Researcher: The target is a helix-turn-helix protein from Weeksellaceae, with the sequence: MKLLGDILRQYRIEKGISQKDLATQIEVDYSFLCKVEKNEKKISLDKLEKIAAFMEVNYDDLKICFYSEKILNIFSKESSSFTQKTLNKLMESYNV

The starting minibinder is: SDEAKKEYEEGIRELRELAREAREKGEEKKAIAIILKILIYVIWLLLYEKMTPEEREENRENVEKTLKNFKKARKKAREALKQ

Co-folded model of the target and the binder:
């Protein structure tokens, strides 16, 4: 699974959109967008919505990547075993 | 290639298609339920991809349980979009 920045870069290239044009459209600095695509800076949900609209991609897909990375980072101090057990418990809770 | 990762990637793609279908039909509650399933399994896939081969083996039982739960979730989503 790719990180959010990688996914944004992939969609942008597939749609034939330059990094400069995207930065202009969503009203951010070119340098900031470059860092976002490298996963060095975080982008806001408001800007993600504009990206989804401009690039005609599913906003839900971008939101899933955004939140999944934030949620996994909450577990960054925990072991992989603990994190996996917790995720399994959540999956079991939602299966009912 | 990694069978578990491939199964998750294919299943997440299917769930995304079902969520889009639900929204197109105006079935927002079903779409939200599917999106929540996708979120949980994407988080798990990110975790799984960060594990070393040794960690994956040590957690084999949990990985297999997660795959079973994922298969059930996919089936439920497909059934929810039928009448």
């Amino acid at each position: 699974m790719k990180l959010l920045g990688d996914i944004l870069r992939q969609y942008r290239i597939e749609k034939g959109i330059s990094q400069k044009d995207l930065a202009t459209q969503i009203e951010v600095d070119y340098s900031f967008l470059c860092k976002v695509e490298k996963n060095e800076k975080k982008i806001s949900l408001d800007k993600l919505e504009k990206i989804a609209a401009f690039m005609e991609v599913n906003y839900d897909d971008l939101k899933i990547c955004f939140y999944s990375e934030k949620i996994l980072n909450i577990f960054s101090k925990e072991s992989s075993s603990f994190t996996q057990k917790t995720l399994n418990k959540l999956m079991e809770s939602y299966n009912v | 290639s990694d069978e578990a990762k491939k199964e998750y990637e294919e299943g997440i793609r299917e769930l995304r298609e079902l969520a889009r279908e639900a929204r197109e039909k105006g079935e927002e509650k079903k779409a939200i339920a599917i999106i929540l399933k996708i979120l949980i399994y994407v988080i798990w896939l990110l975790l799984y991809e960060k594990m070393t081969p040794e960690e994956r083996e040590e957690n084999r039982e949990n990985v297999e349980k997660t795959l079973k739960n994922f298969k059930k979730a996919r089936k439920k989503a497909r059934e929810a979009l039928k009448q």

Modeller: Every structure and change in binding here is a computed prediction, unconfirmed by measurement.

Researcher: What does L46->M/L47->N/E49->K/K76->M do to the binder? L46 and E49 touch target M1, L47 sits among target L72, S80, T83 and Q84, and K76 hydrogen-bonds to target N95's backbone.

Modeller: Predicted affinity falls sharply, so the start remains the incumbent. No reliable bound structure emerges. Polar asparagine may suit L47's niche poorly, but the four swaps cannot be separated.

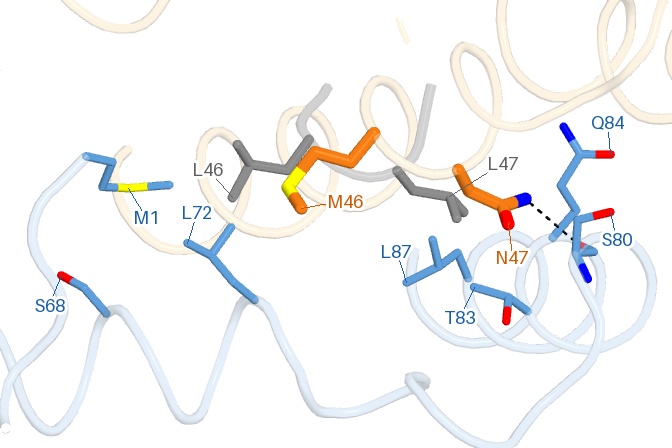
L47->N and L46->M, with old side chains gray, new ones orange, and target residues including M1, L72 and T83 blue. Each close-up shows one of several predicted models, with close polar atoms joined by dashes; the description keeps to bonds found in a majority of the models.

Researcher: And A33->G, where alanine has no steady contact with the target?

Modeller: Predicted affinity is essentially unchanged, and the swap is not kept. Glycine makes no steady contact either, which probably explains the indifference, although binder W44 now reaches target Q84.

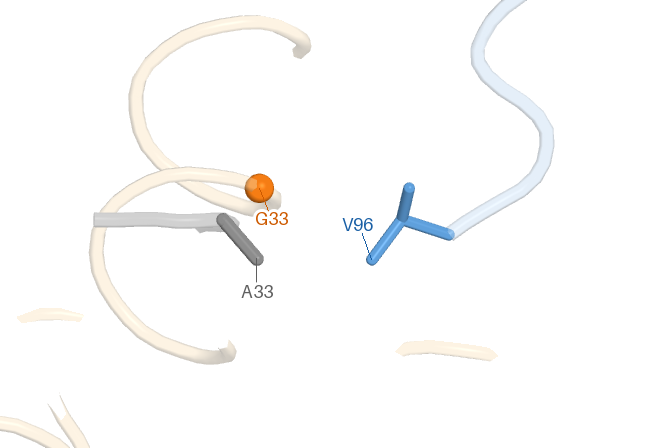
A33->G near target V96.

Researcher: What about R16->H/I40->W/E55->L/N69->V? R16 forms a salt bridge with target D61, I40 rests on target M91, and E55 and N69 graze target S80 and E92, respectively.

Modeller: This is a far poorer predicted binder, with no dependable placement, and it is dropped. Losing the salt bridge could contribute, as could crowding the interface with tryptophan.

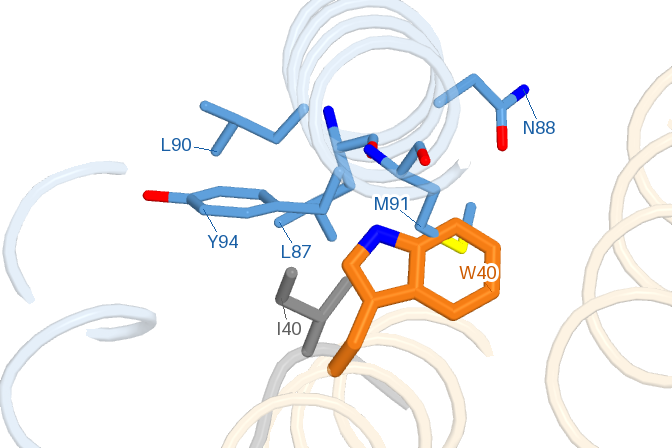
I40->W overlaid on the earlier design's pose, near target L87, L90 and M91.

Researcher: How does L39->P/L46->E/M51->Q fare? L39 lies against target Y67 and S68, L46 against target M1, S68 and E69, and loop residue M51 against target S80.

Modeller: Predicted affinity holds about level, so the incumbent stays. P39 retains target S68, while E46 hydrogen-bonds to target M1's backbone and Q51 to target Q84. Those bonds may offset the lost packing and the strain proline usually puts on a helix.

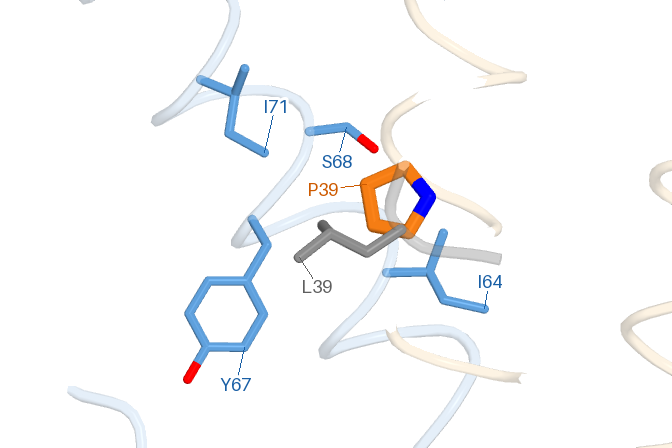
L39->P beside target I64, Y67, S68 and I71.

Researcher: Consider L45->T/N59->A/A73->P. L45 touches target M1. In helix 3, N59 brushes target S81 and Q84, and A73 has no steady partner.

Modeller: The combination is predicted to destabilize the complex severely and is discarded. Its contacts are uncertain. Proline might disrupt helix 3, though either other swap could be responsible.

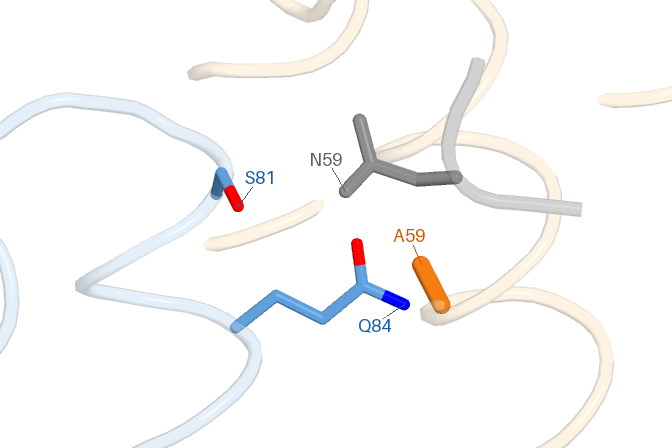
N59->A superimposed on the earlier design's pose, beside target S81 and Q84.

Researcher: What happens with R16->N/W44->Y/N62->Q? R16 pairs with target D61, W44 leans on target L87, and N62 meets target Q84.

Modeller: It is expected to hurt badly, leaving the incumbent in place. The binder finds no convincing position. Asparagine lacks arginine's charge and reach, so a broken bridge to target D61 is one plausible cause.

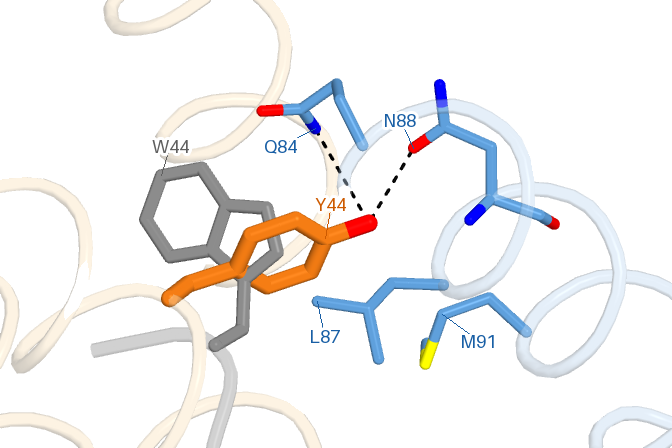
W44->Y among target Q84, L87, N88 and M91.

Researcher: And K50->W/N59->E/K65->N/K76->S? K50 touches target L72, N59 skims target S81 and Q84, K65 forms a salt bridge with target E92, and K76 bonds to target N95.

Modeller: Predicted affinity falls steeply, and nothing carries forward. The new contacts cannot be trusted, but removing three lysines and adding glutamate makes the binder more negative, which may suit this target's acidic patches poorly.

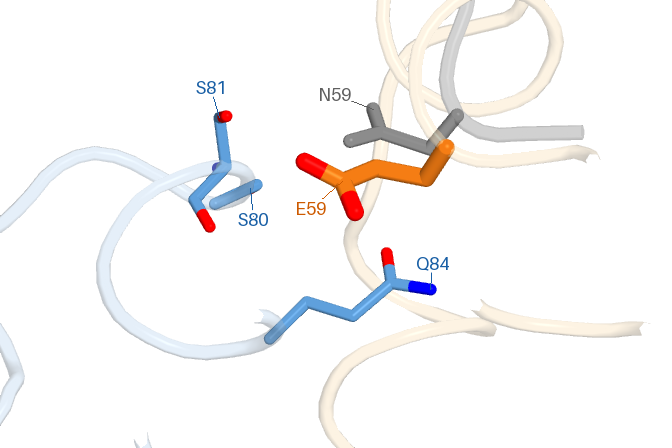
N59->E laid over the earlier design's pose, near target S80, S81 and Q84.

Researcher: What of L46->K/L47->Y/K76->R? The two leucines cover a target patch including M1, E69, L72 and T83, while K76 reaches target N95.

Modeller: The design is a much poorer predicted binder and is set aside, its docking unresolved. Tyrosine may be too large for L47's niche, although the accompanying swaps cloud that inference.

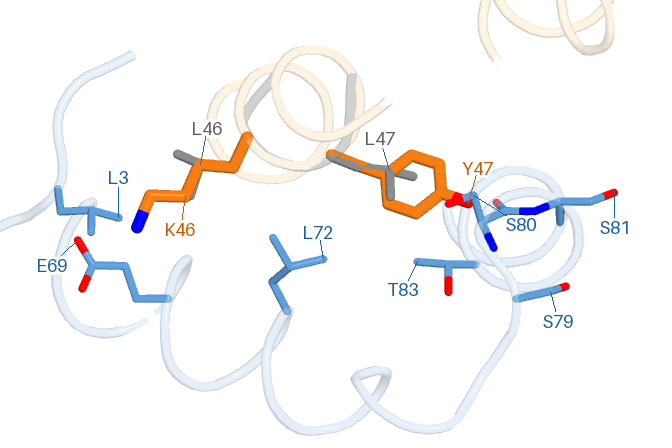
L47->Y and L46->K overlaid on the earlier design's pose, with target E69, L72, S80 and T83.

Researcher: How about R20->H/I35->V/L46->Y? R20 forms a salt bridge with target D61, I35 contacts target D60 and I64, and L46 contacts target M1, S68 and E69.

Modeller: Predicted affinity rises, making this the incumbent. H20 loses steady contact, V35 keeps both partners, and Y46 lies against target M1 and L72. Binder W44 also gains packing and a backbone hydrogen bond with target Q84. These adjustments may outweigh the lost bridge, but no single swap can take credit.

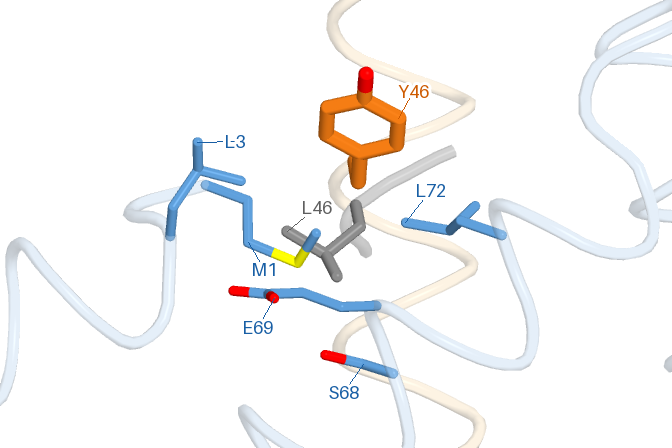
L46->Y near target M1, S68, E69 and L72.

Researcher: What does K37->Y/Y46->L/T66->S do? K37 touches target V96, Y46 touches target M1 and L72, and T66 hydrogen-bonds to target N88.

Modeller: It is predicted to stabilize the complex, and all three swaps are kept. Y37 spreads across target M91, Y94 and V96, L46 keeps the tyrosine's partners, and S66 only grazes target N88, which now hydrogen-bonds to binder W44. An aromatic ring at 37 plausibly suits that nonpolar patch, while tyrosine at 46 appears dispensable.

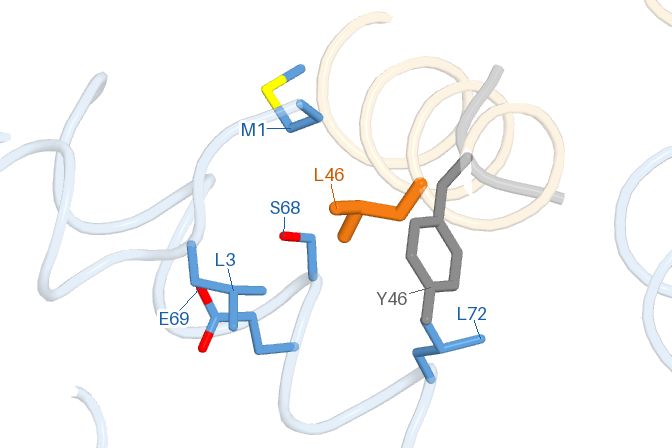
Y46->L near target M1, S68, E69 and L72.

Researcher: And A33->G/Y37->L/S66->H? A33 now rests on target Y94 and V96, Y37 covers those and target M91, and S66 lightly touches target N88.

Modeller: There is a large fall in predicted affinity, so the incumbent stands. No clear binding arrangement emerges. Leucine may cover less of the patch than tyrosine, and glycine, harmless earlier, could matter now that A33 makes contacts.

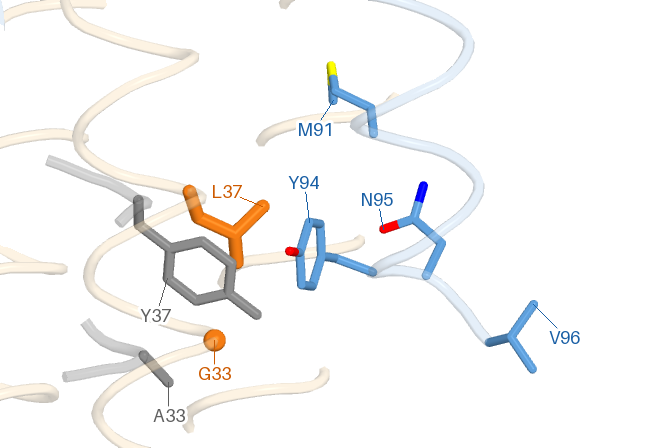
Y37->L and A33->G beside target M91, Y94 and V96.

Researcher: Take Y37->L/Y41->V/E49->L/N69->R. Both tyrosines contact target M91, E49 touches target M1, and N69 hydrogen-bonds to target E92.

Modeller: Together they are expected to hurt greatly, and none is retained. Whether R69 pairs with target E92 is unknown, since the placement is unreliable. Shrinking both rings probably strips packing from target M91.

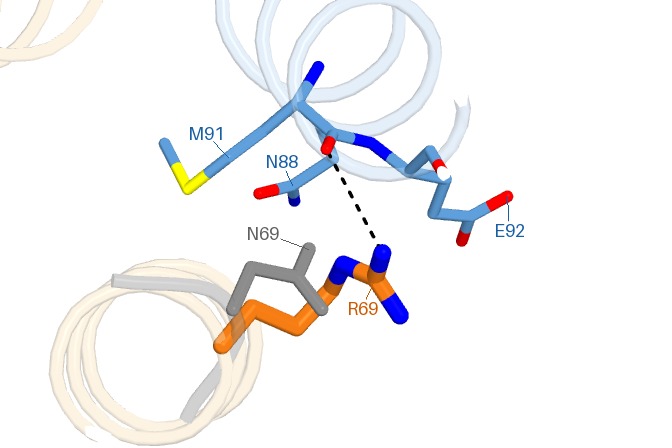
N69->R near target N88, M91 and E92.

Researcher: What follows from R16->Q/I38->Y/L45->M? R16 bridges to target D61, I38 sits on target I64, and L45 scarcely reaches target M1.

Modeller: These are predicted to destabilize the complex strongly and are dropped. Without a credible structure, I can only suggest that glutamine forfeits the charge pair or that tyrosine crowds target I64.

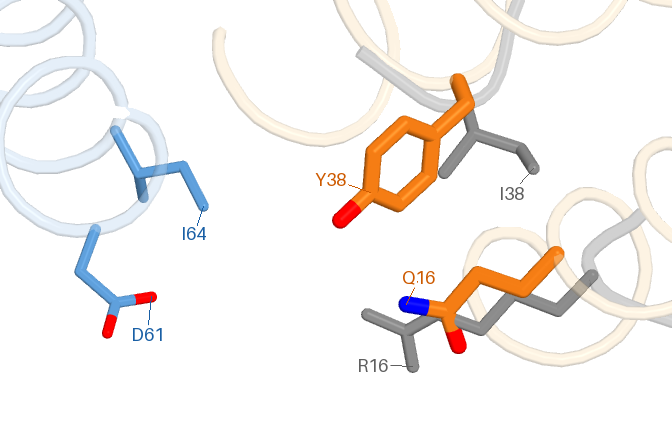
R16->Q and I38->Y beside target D61 and I64.

Researcher: What about V35->D alone? This helix 2 valine rests against target I64.

Modeller: The swap is expected to help, and the design becomes the incumbent. D35 still touches target I64 but sits near target D60, a like charge, so its own contacts do not explain the gain. A shift in seating might: binder L39 gains a backbone hydrogen bond with target S68, and binder I43 regains target L72.

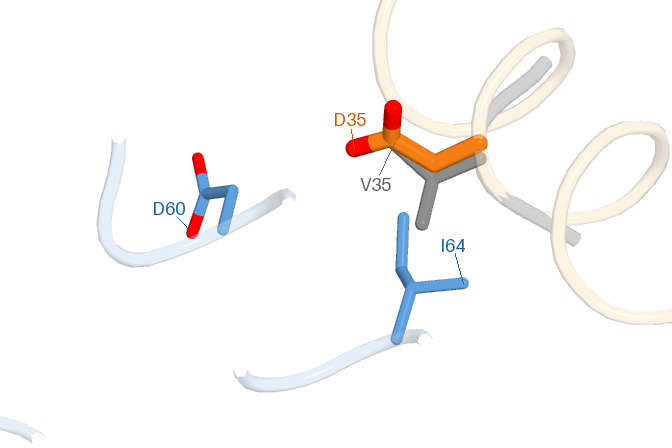
V35->D beside target D60 and I64.

Researcher: And I40->V/W44->L/V63->T/F70->L? I40 contacts target L90 and M91. W44 lies on target Q84 and L87 and hydrogen-bonds to target N88. V63 and F70 lack steady target contacts.

Modeller: This is a better predicted binder and takes over as incumbent. V40 keeps target M91, L44 keeps target Q84 and L87, and L70 stays uninvolved. T63 hydrogen-bonds to target Q84 in place of binder N59. Smaller side chains may let the helices settle together, or the new bond may be what matters.

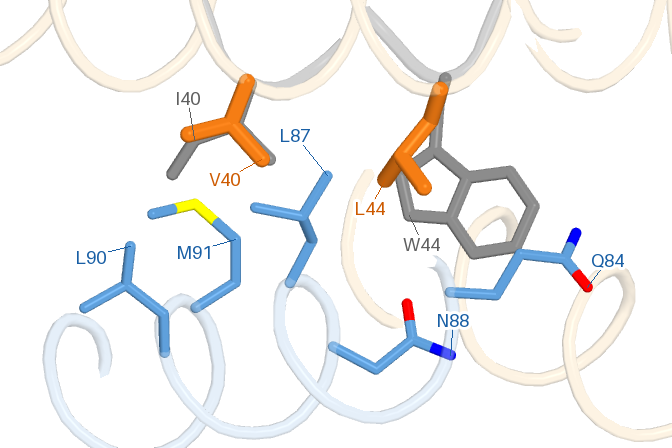
W44->L and I40->V among target Q84, L87, N88 and M91.

Researcher: How does L36->Q/L39->M/L47->F do? L36 touches target Y94, L39 spans target I64, Y67, S68 and I71, and L47 meets target L72, S80 and T83.

Modeller: Predicted affinity falls a long way, and the incumbent remains. The bound geometry is uncertain. Phenylalanine might overfill the niche at 47, and glutamine puts a polar group where leucine met an aromatic ring.

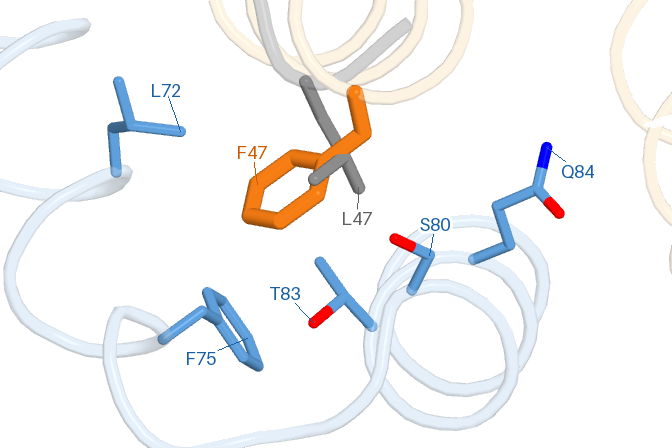
L47->F near target L72, F75, S80 and T83.

Researcher: What about L36->W/Y37->Q/L47->Q? L36 contacts target Y94, Y37 contacts target M91 and Y94, and L47 sits among target L72, S80 and T83.

Modeller: The set is predicted to destabilize the complex greatly and is not adopted. There are no dependable contacts to read, but the two glutamines plausibly weaken nonpolar packing at separate points along helix 2.

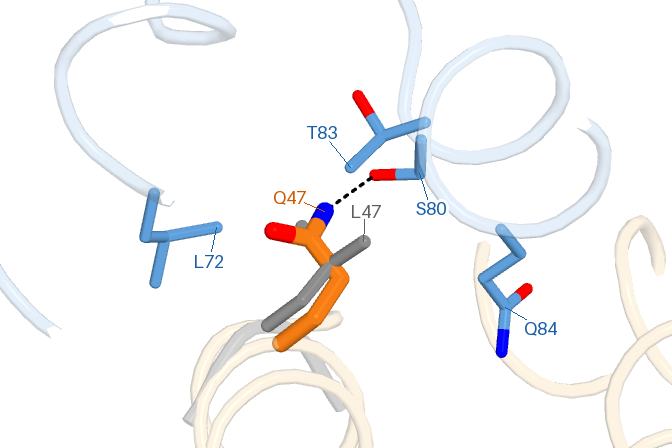
L47->Q among target L72, S80, T83 and Q84.

Researcher: Which design is best overall?

Modeller: The one carrying R20->H/I35->D/K37->Y/I40->V/W44->L/V63->T/T66->S/F70->L. It is a far better predicted binder than the start, with a confidently modelled interface. Its sequence is: SDEAKKEYEEGIRELRELAHEAREKGEEKKAIAIDLYILVYVILLLLYEKMTPEEREENRENTEKSLKNLKKARKKAREALKQ

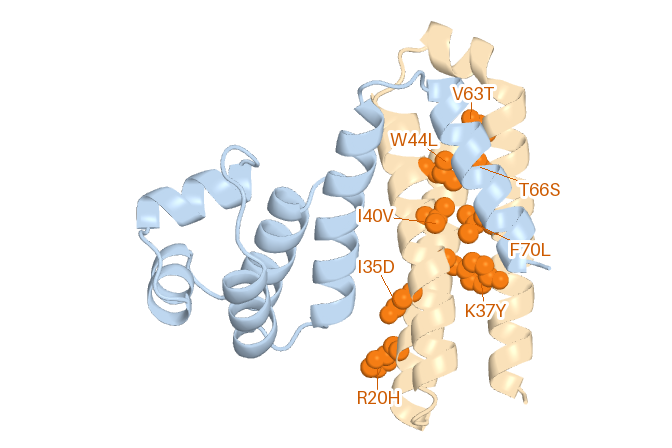
The whole final complex, with the target pale blue, the binder pale orange and side chains that differ from the start as orange spheres.

Researcher: What does this target want from a binder?

Modeller: The predictions favor a largely nonpolar face on binder helix 2. Its I38, L39, V42 and I43 cover target I64, Y67, S68, I71 and L72. Modest aliphatic side chains at binder 40 and 44 meet target M91 and L87, while binder L36, Y37 and Y41 cover the patch formed by target M91 and Y94. Leucine is favored at binder 47, where every polar or aromatic replacement belongs to a much poorer predicted binder.

Around that face, they favor complementary polar groups: binder R16 and R23 by target D61 and D60, binder K65 and N69 by target E92, and small hydrogen-bonding side chains at binder 62, 63 and 66 for target S81, Q84 and N88. Binder 46 accepts some variety, and aspartate is preferred to valine at 35, the only gain traced to a single swap.

The predictions argue against replacing binder R16 or L47, removing the ring at 37, or adding bulky aromatics at 38 or 40. Designs altering binder 45, 49, 59, 69 or 76 also fare badly. All these warnings come from combined swaps, so the blame at any one position remains an inference.